The target is the allosteric (dimerisation) domain of LeuA, a 2-isopropylmalate synthase from Actinomycetota. The site is a stretch of β-sheet with its adjoining loops and a neighbouring helix, and the binder is a 120-residue nanobody.

Target sequence: MFERPAIISIEESAAEDHTRVAITLSWHDERYRGEAVGLSDPALRPRLVGEATLRAVEQVAHNRIRLRLGAVATTDLGPSQVAMAQVELDGDNGPFVGSALLKDRDASAATVRAVLDAINRRLEQVL

Starting nanobody: EVQLVESGGGLVQAGGSLRLSCAASGFTSGYALAYWYRQAPGKEREWVAAIDSFDNTAYADSVKGRFTISRDNSKNTVYLQMNSLKPEDTAVYYCNVRLIRPGGGEDEYWGQGTQVTVSS

Structures and binding changes alike are computed, with each variant judged by its predicted interface and nothing measured. Numbering runs sequentially along each chain rather than following an antibody scheme. Mutations are always in the nanobody, and each mutant is compared with the reference, the best design so far.

## Mutant 1: Phe54Tyr/Arg98Lys

In the starting design, Phe54 of CDR2 lies against target Ala36, Leu48 and Glu51, while Arg98 of CDR3 forms a salt bridge with target Asp17. The pair of mutations is expected to enhance affinity, and both carry forward into the new reference. Lys98 preserves the salt bridge. Tyr54 keeps the ring contacts and adds a hydrogen bond to the target's Val37 backbone, a plausible source of the gain, although neither mutation is tested alone.

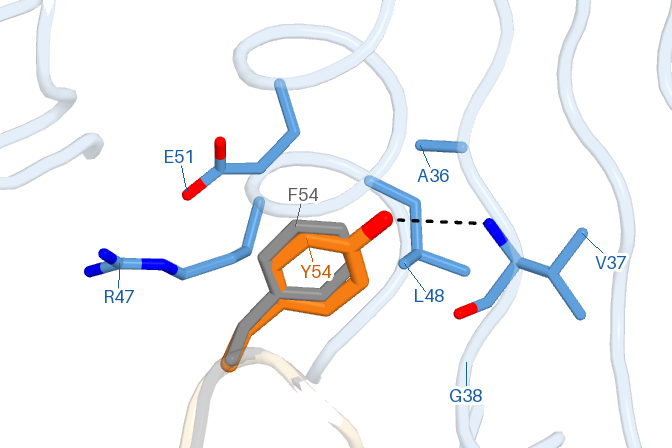
Phe54Tyr, with the old side chain in gray, the new one in orange and target residues including Val37, Leu48 and Glu51 in blue. These views use one predicted model apiece and draw its polar contacts as dashes; only those that persist from model to model count as bonds in the text.

## Mutant 2: Asp52Asn/Tyr54Gly/Asn56Ile

All three mutations fall in CDR2. Asp52 rests on target Gly38 and Leu39 and hydrogen-bonds to the Leu39 backbone, Tyr54 bridges strand and helix, and Asn56 touches target Leu44. Together the changes are expected to reduce affinity sharply. No reliable pose emerges, so there are no new contacts to read, but glycine removes the whole ring at 54 and probably loosens the loop.

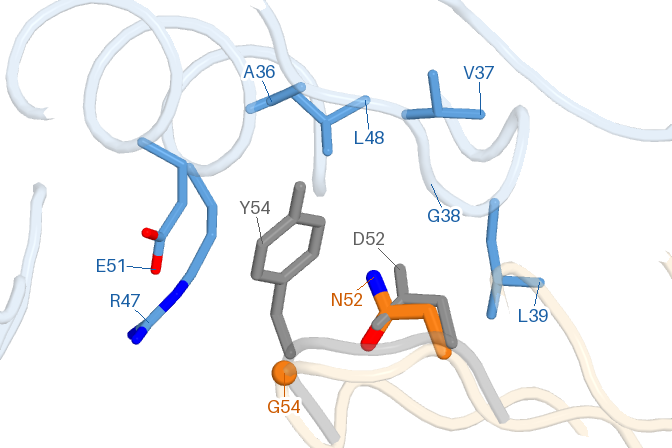
Tyr54Gly and Asp52Asn laid onto the earlier pose, near target Gly38, Leu39, Leu48 and Glu51.

## Mutant 3: Tyr31Phe/Tyr54Asp/Glu106Tyr

Tyr31 in CDR1 covers target Glu35 to Val37 and hydrogen-bonds to the Glu35 backbone. Tyr54 leans on the helix, and Glu106 in CDR3 hydrogen-bonds to target His18. A large reduction in affinity is expected. The nanobody shifts: Phe31 has no lasting contact, Tyr106 meets target Val37, and Asp54 pairs with target Arg47. That salt bridge seems poor compensation for losing the ring contacts and Asp52's hold on the target strand.

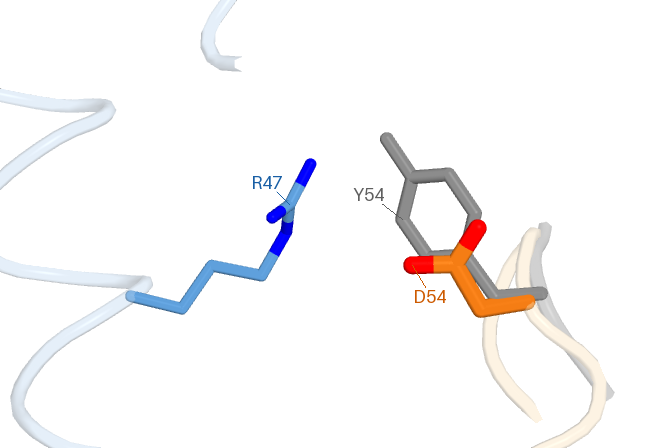
Tyr54Asp beside target Arg47, with the old binder laid onto the new pose.

## Mutant 4: Tyr35Phe/Tyr54Trp/Gly103Thr

Tyr35 hydrogen-bonds to the backbone of target Asp17, Tyr54 contacts target Ala36, Val37, Leu48 and Glu51, and Gly103 only grazes target Arg20 and Glu35. This mutant is expected to reduce affinity. Phe35 still touches Asp17 but has no hydroxyl to bond with. Trp54 keeps the bond to Val37 yet loses Leu48, and Thr103 finds no stable partner. Either the missing hydroxyl or a poorer fit of the bulkier ring could be responsible.

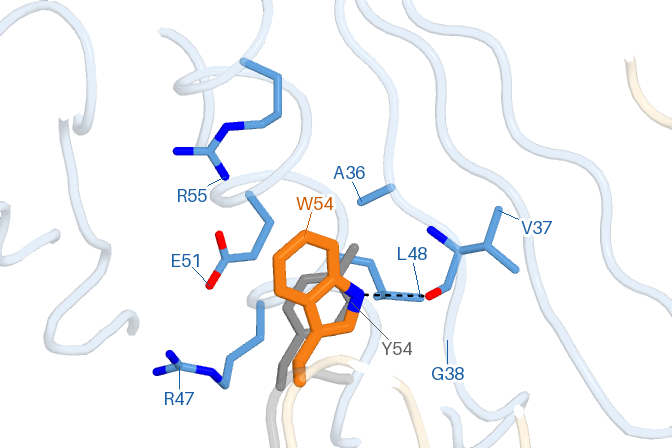
Tyr54Trp among target Ala36, Val37, Leu48 and Glu51.

## Mutant 5: Leu33His/Ala34Leu/Tyr54Phe

Leu33 sits on target Gly38 and Leu39, Ala34 makes no regular contact, and Tyr54 reverts to its starting identity. Affinity is expected to stay about the same, so the reference stands. Phe54 retains the ring contacts without the bond to target Val37, while His33 now hydrogen-bonds to that residue's backbone. Leu34 stays out of the interface. One bond may replace the other, or the hydroxyl at 54 may simply matter little.

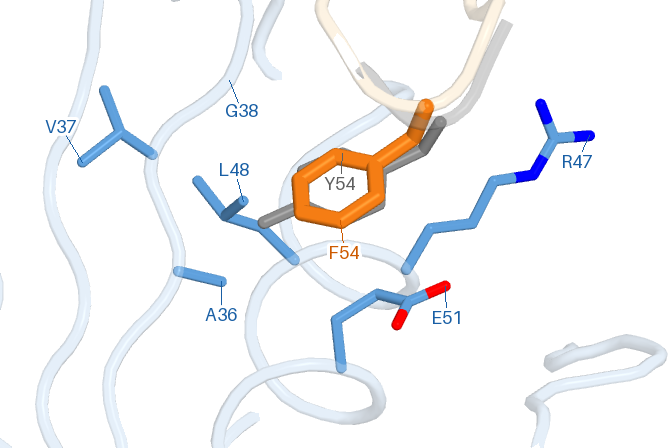
Tyr54Phe, shown with target Ala36, Val37, Leu48 and Glu51.

## Mutant 6: Tyr31His/Ile100Thr

Tyr31 lies along target Glu35 to Val37, and Ile100 in CDR3 contacts target His18 and Val37. The expected effect is reduced affinity. His31 merely brushes Glu35, Thr100 trades His18 for target Arg20, and Tyr54 loses its hydrogen bond. Both replacements are smaller and more polar, which probably leaves this face of the sheet less well covered.

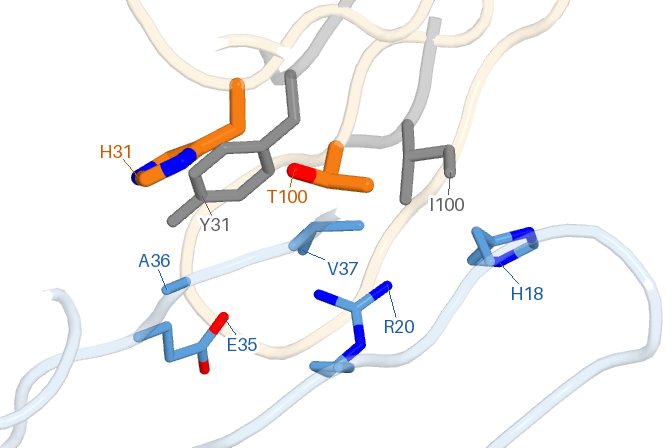
Tyr31His and Ile100Thr near target His18, Arg20, Glu35 and Val37.

## Mutant 7: Leu33Asp/Tyr54Ile/Gly104Met

Leu33 covers target Gly38 and Leu39, Tyr54 reaches target Leu48 and Glu51, and Gly104 skims target Arg20. These mutations are expected to reduce affinity severely, and the complex cannot be placed with confidence. Burying a carboxylate at 33 against a largely nonpolar patch would be costly, and a branched isoleucine may be a poor substitute for the flat ring at 54.

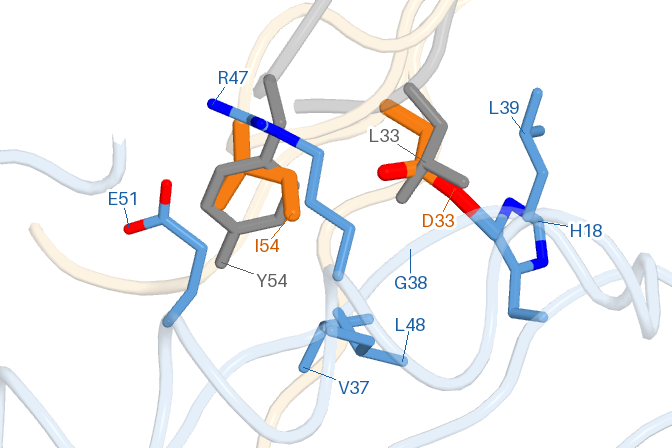
Tyr54Ile and Leu33Asp with target Gly38, Leu39, Leu48 and Glu51.

## Mutant 8: Ala50Gly/Lys98Pro/Gly104Phe

Ala50 contacts target Leu39, Lys98 pairs with target Asp17, and Gly104 sits at the fringe near target Arg20. Here affinity is expected to fall steeply. Gly50 hardly reaches Leu39, neither Pro98 nor Phe104 holds a contact, and Tyr31 loses target Glu35 and Val37. Proline removes the salt bridge and may also distort the base of CDR3, making it a likely contributor.

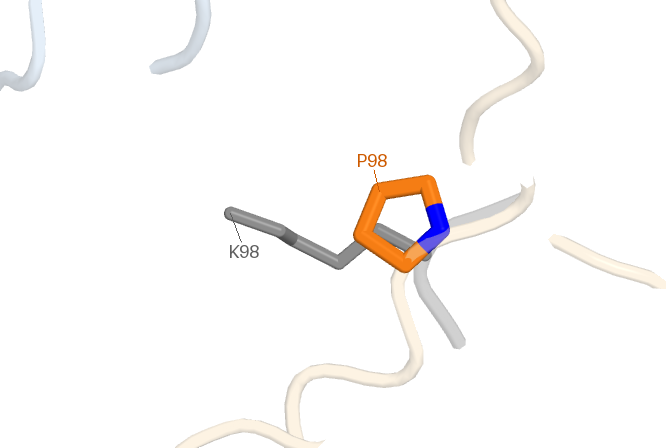
Lys98Pro with the old binder laid onto the new pose and no target residue close enough to be drawn.

## Mutant 9: Tyr31Val/Asn56Val/Ile100Phe

Tyr31 runs along target Glu35 to Val37, Asn56 meets target Leu44, and Ile100 lies over target His18 and Val37. The combination is expected to enhance affinity and becomes the reference. Phe100 spans His18, Arg20 and Val37, and Val56 gives Leu44 a nonpolar partner. Tyr35 moves its hydrogen bond from the backbone of target Asp17 to the side chain and also reaches target Leu39.

Meanwhile, Val31 scarcely touches the target, and Tyr54 gives up target Ala36 and its bond to Val37. Neither Tyr31 nor that bond is therefore indispensable, and better hydrophobic packing probably outweighs their loss.

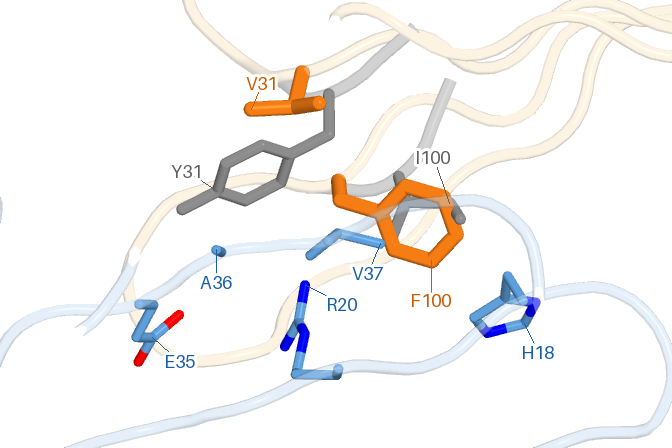
Ile100Phe and Tyr31Val beside target His18, Arg20, Glu35 and Val37.

## Mutant 10: Asp52Ser/Thr57Asp

Asp52 contacts target Gly38 and bonds to the Leu39 backbone, whereas Thr57 only brushes Leu39. Changing both is expected to reduce affinity greatly. Ser52 makes just glancing contact and loses the bond, Asp57 remains peripheral, and Tyr35 slips off Leu39. Serine is probably too short to do the aspartate's job, though the added charge at 57 may contribute.

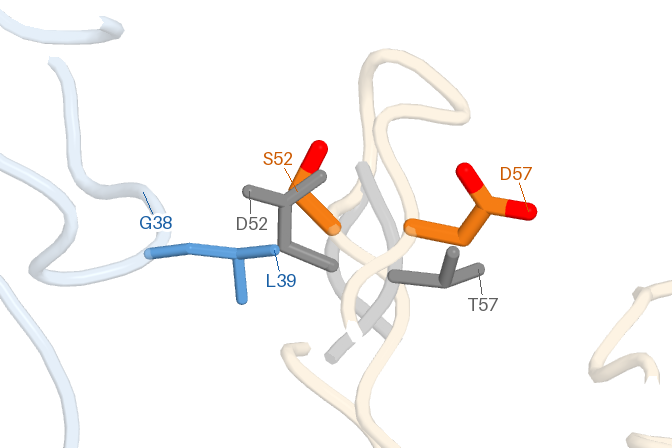
Asp52Ser and Thr57Asp next to target Gly38 and Leu39.

## Mutant 11: Asp52His/Arg101Tyr/Gly104Ser

Asp52 holds the backbone of target Leu39, while Arg101 and Gly104 make only light contact with target Arg20 and Glu35. Again the expected reduction in affinity is large, and no dependable pose is found. Asparagine, serine and histidine at 52 have each accompanied a large loss. This suggests that aspartate's size and charge suit the backbone bond, although other mutations were always present.

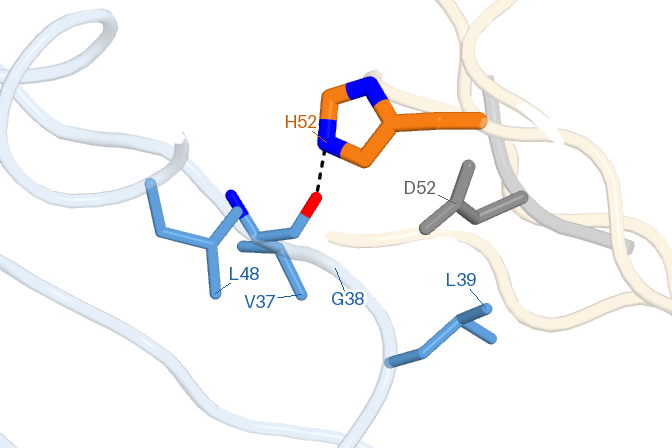
Asp52His near target Val37, Gly38, Leu39 and Leu48.

## Mutant 12: Leu33Ile/Asp55Leu

In the current reference, Leu33 lies across target Val37, Gly38 and Leu39, and Asp55 has no consistent partner. Expected affinity is essentially unchanged, and neither mutation is kept. Ile33 retains Gly38 and Leu39 but not Val37, Tyr35 loses Leu39, and Leu55 stays clear of the target. Position 33 appears to tolerate a modest change of shape.

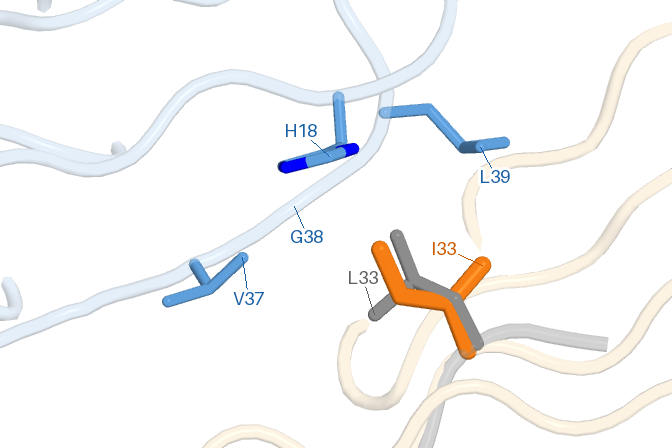
Leu33Ile with target His18, Val37, Gly38 and Leu39.

## Mutant 13: Ser53Pro/Ala58Lys/Glu106Phe

These residues are all marginal in the reference: Ser53 grazes target Val37, Ala58 target Leu39, and Glu106 target His18. Replacing them is expected to enhance affinity, and the mutant takes over as reference. Lys58 hydrogen-bonds to the backbone of target Ser40. Phe106 settles against His18, as does Leu33, while Phe100 lets go of target Arg20. Pro53 remains peripheral but may stiffen CDR2. The gain plausibly comes from extending the interface at its edges while preserving its centre.

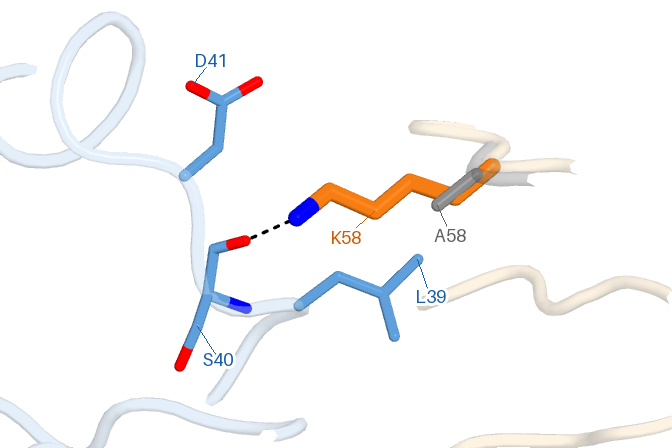
Ala58Lys beside target Leu39, Ser40 and Asp41.

## Mutant 14: Lys58Tyr/Phe100Ser/Gly103Ser

Lys58 bonds to the backbone of target Ser40, Phe100 covers target His18 and Val37, and the backbone of Gly103 now hydrogen-bonds to target Glu35. A major reduction in affinity is expected. The nanobody adopts a different pose, with Ser100 against target Val97 and Ser99, and with Tyr58 and Ser103 lacking stable contacts. Removing the large hydrophobic side chain along with those hydrogen bonds probably leaves too little to hold the original site.

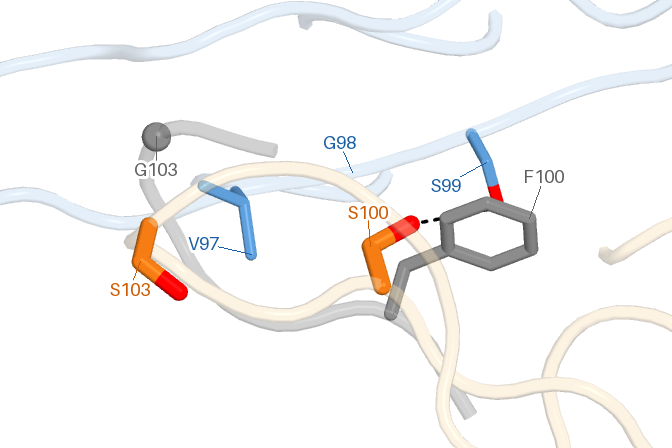
Phe100Ser and Gly103Ser with target Val97, Gly98 and Ser99, the old binder laid onto the new pose.

## Mutant 15: Ile51Arg/Tyr54Asp/Lys58Asn

Ile51 lightly touches target Leu39, Tyr54 rests on target Leu48 and Glu51, and Lys58 reaches the target's Ser40 backbone. This set is expected to reduce affinity substantially. Asp54 brings a negative charge close to Glu51, Asn58 loses the bond to Ser40, and Arg51 stays marginal. Asp52 also loses its backbone bond. As in mutant 3, the missing ring is a likely cause, here compounded by charge repulsion.

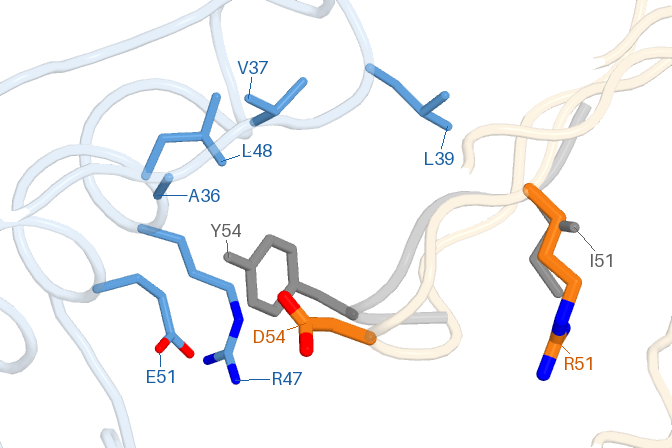
Tyr54Asp and Ile51Arg near target Leu39, Leu48 and Glu51.

## The final design and its interface

The best design overall is mutant 13, which combines Tyr31Val/Ser53Pro/Phe54Tyr/Asn56Val/Ala58Lys/Arg98Lys/Ile100Phe/Glu106Phe. Its modelled interface is confident, and its expected affinity is far higher than that of the starting nanobody.

Final sequence: EVQLVESGGGLVQAGGSLRLSCAASGFTSGVALAYWYRQAPGKEREWVAAIDPYDVTKYADSVKGRFTISRDNSKNTVYLQMNSLKPEDTAVYYCNVKLFRPGGGFDEYWGQGTQVTVSS

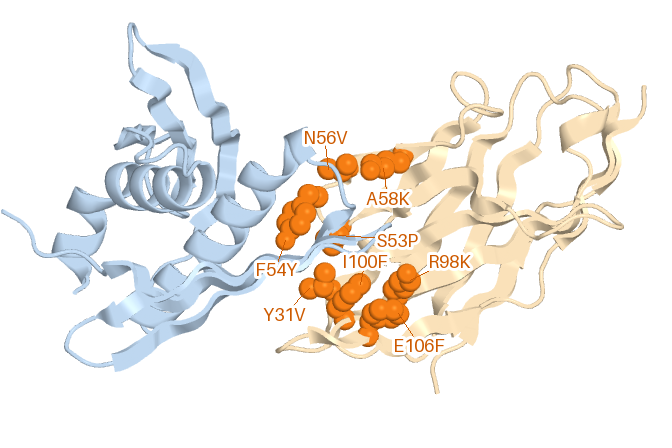
The whole final complex, with the target in pale blue, the binder in pale orange and side chains that differ from the start as orange spheres.

The predictions favor hydrophobic cover over the target's sheet and helix. On the binder, that means an aromatic ring at 54 against target Leu48 and Glu51, valine at 56 against Leu44, and phenylalanines at 100 and 106 around His18, with Phe100 also covering Val37. Binder Leu33 and Ala50 complete the packing around target Leu39.

They also favor well-placed polar anchors: binder Asp52 and Lys58 for the backbones of target Leu39 and Ser40, Tyr35 and a positive charge at 98 for target Asp17, and the Gly103 backbone for target Glu35. Binder position 31 can do without its ring, and 34 and 55 appear tolerant.

Mutations were always tested in groups, so individual roles remain inferences. With that caveat, the predictions argue against replacing Asp52, removing the ring at 54, placing aspartate at 33 or 54, putting proline at 98, or shrinking 100 to a small polar residue.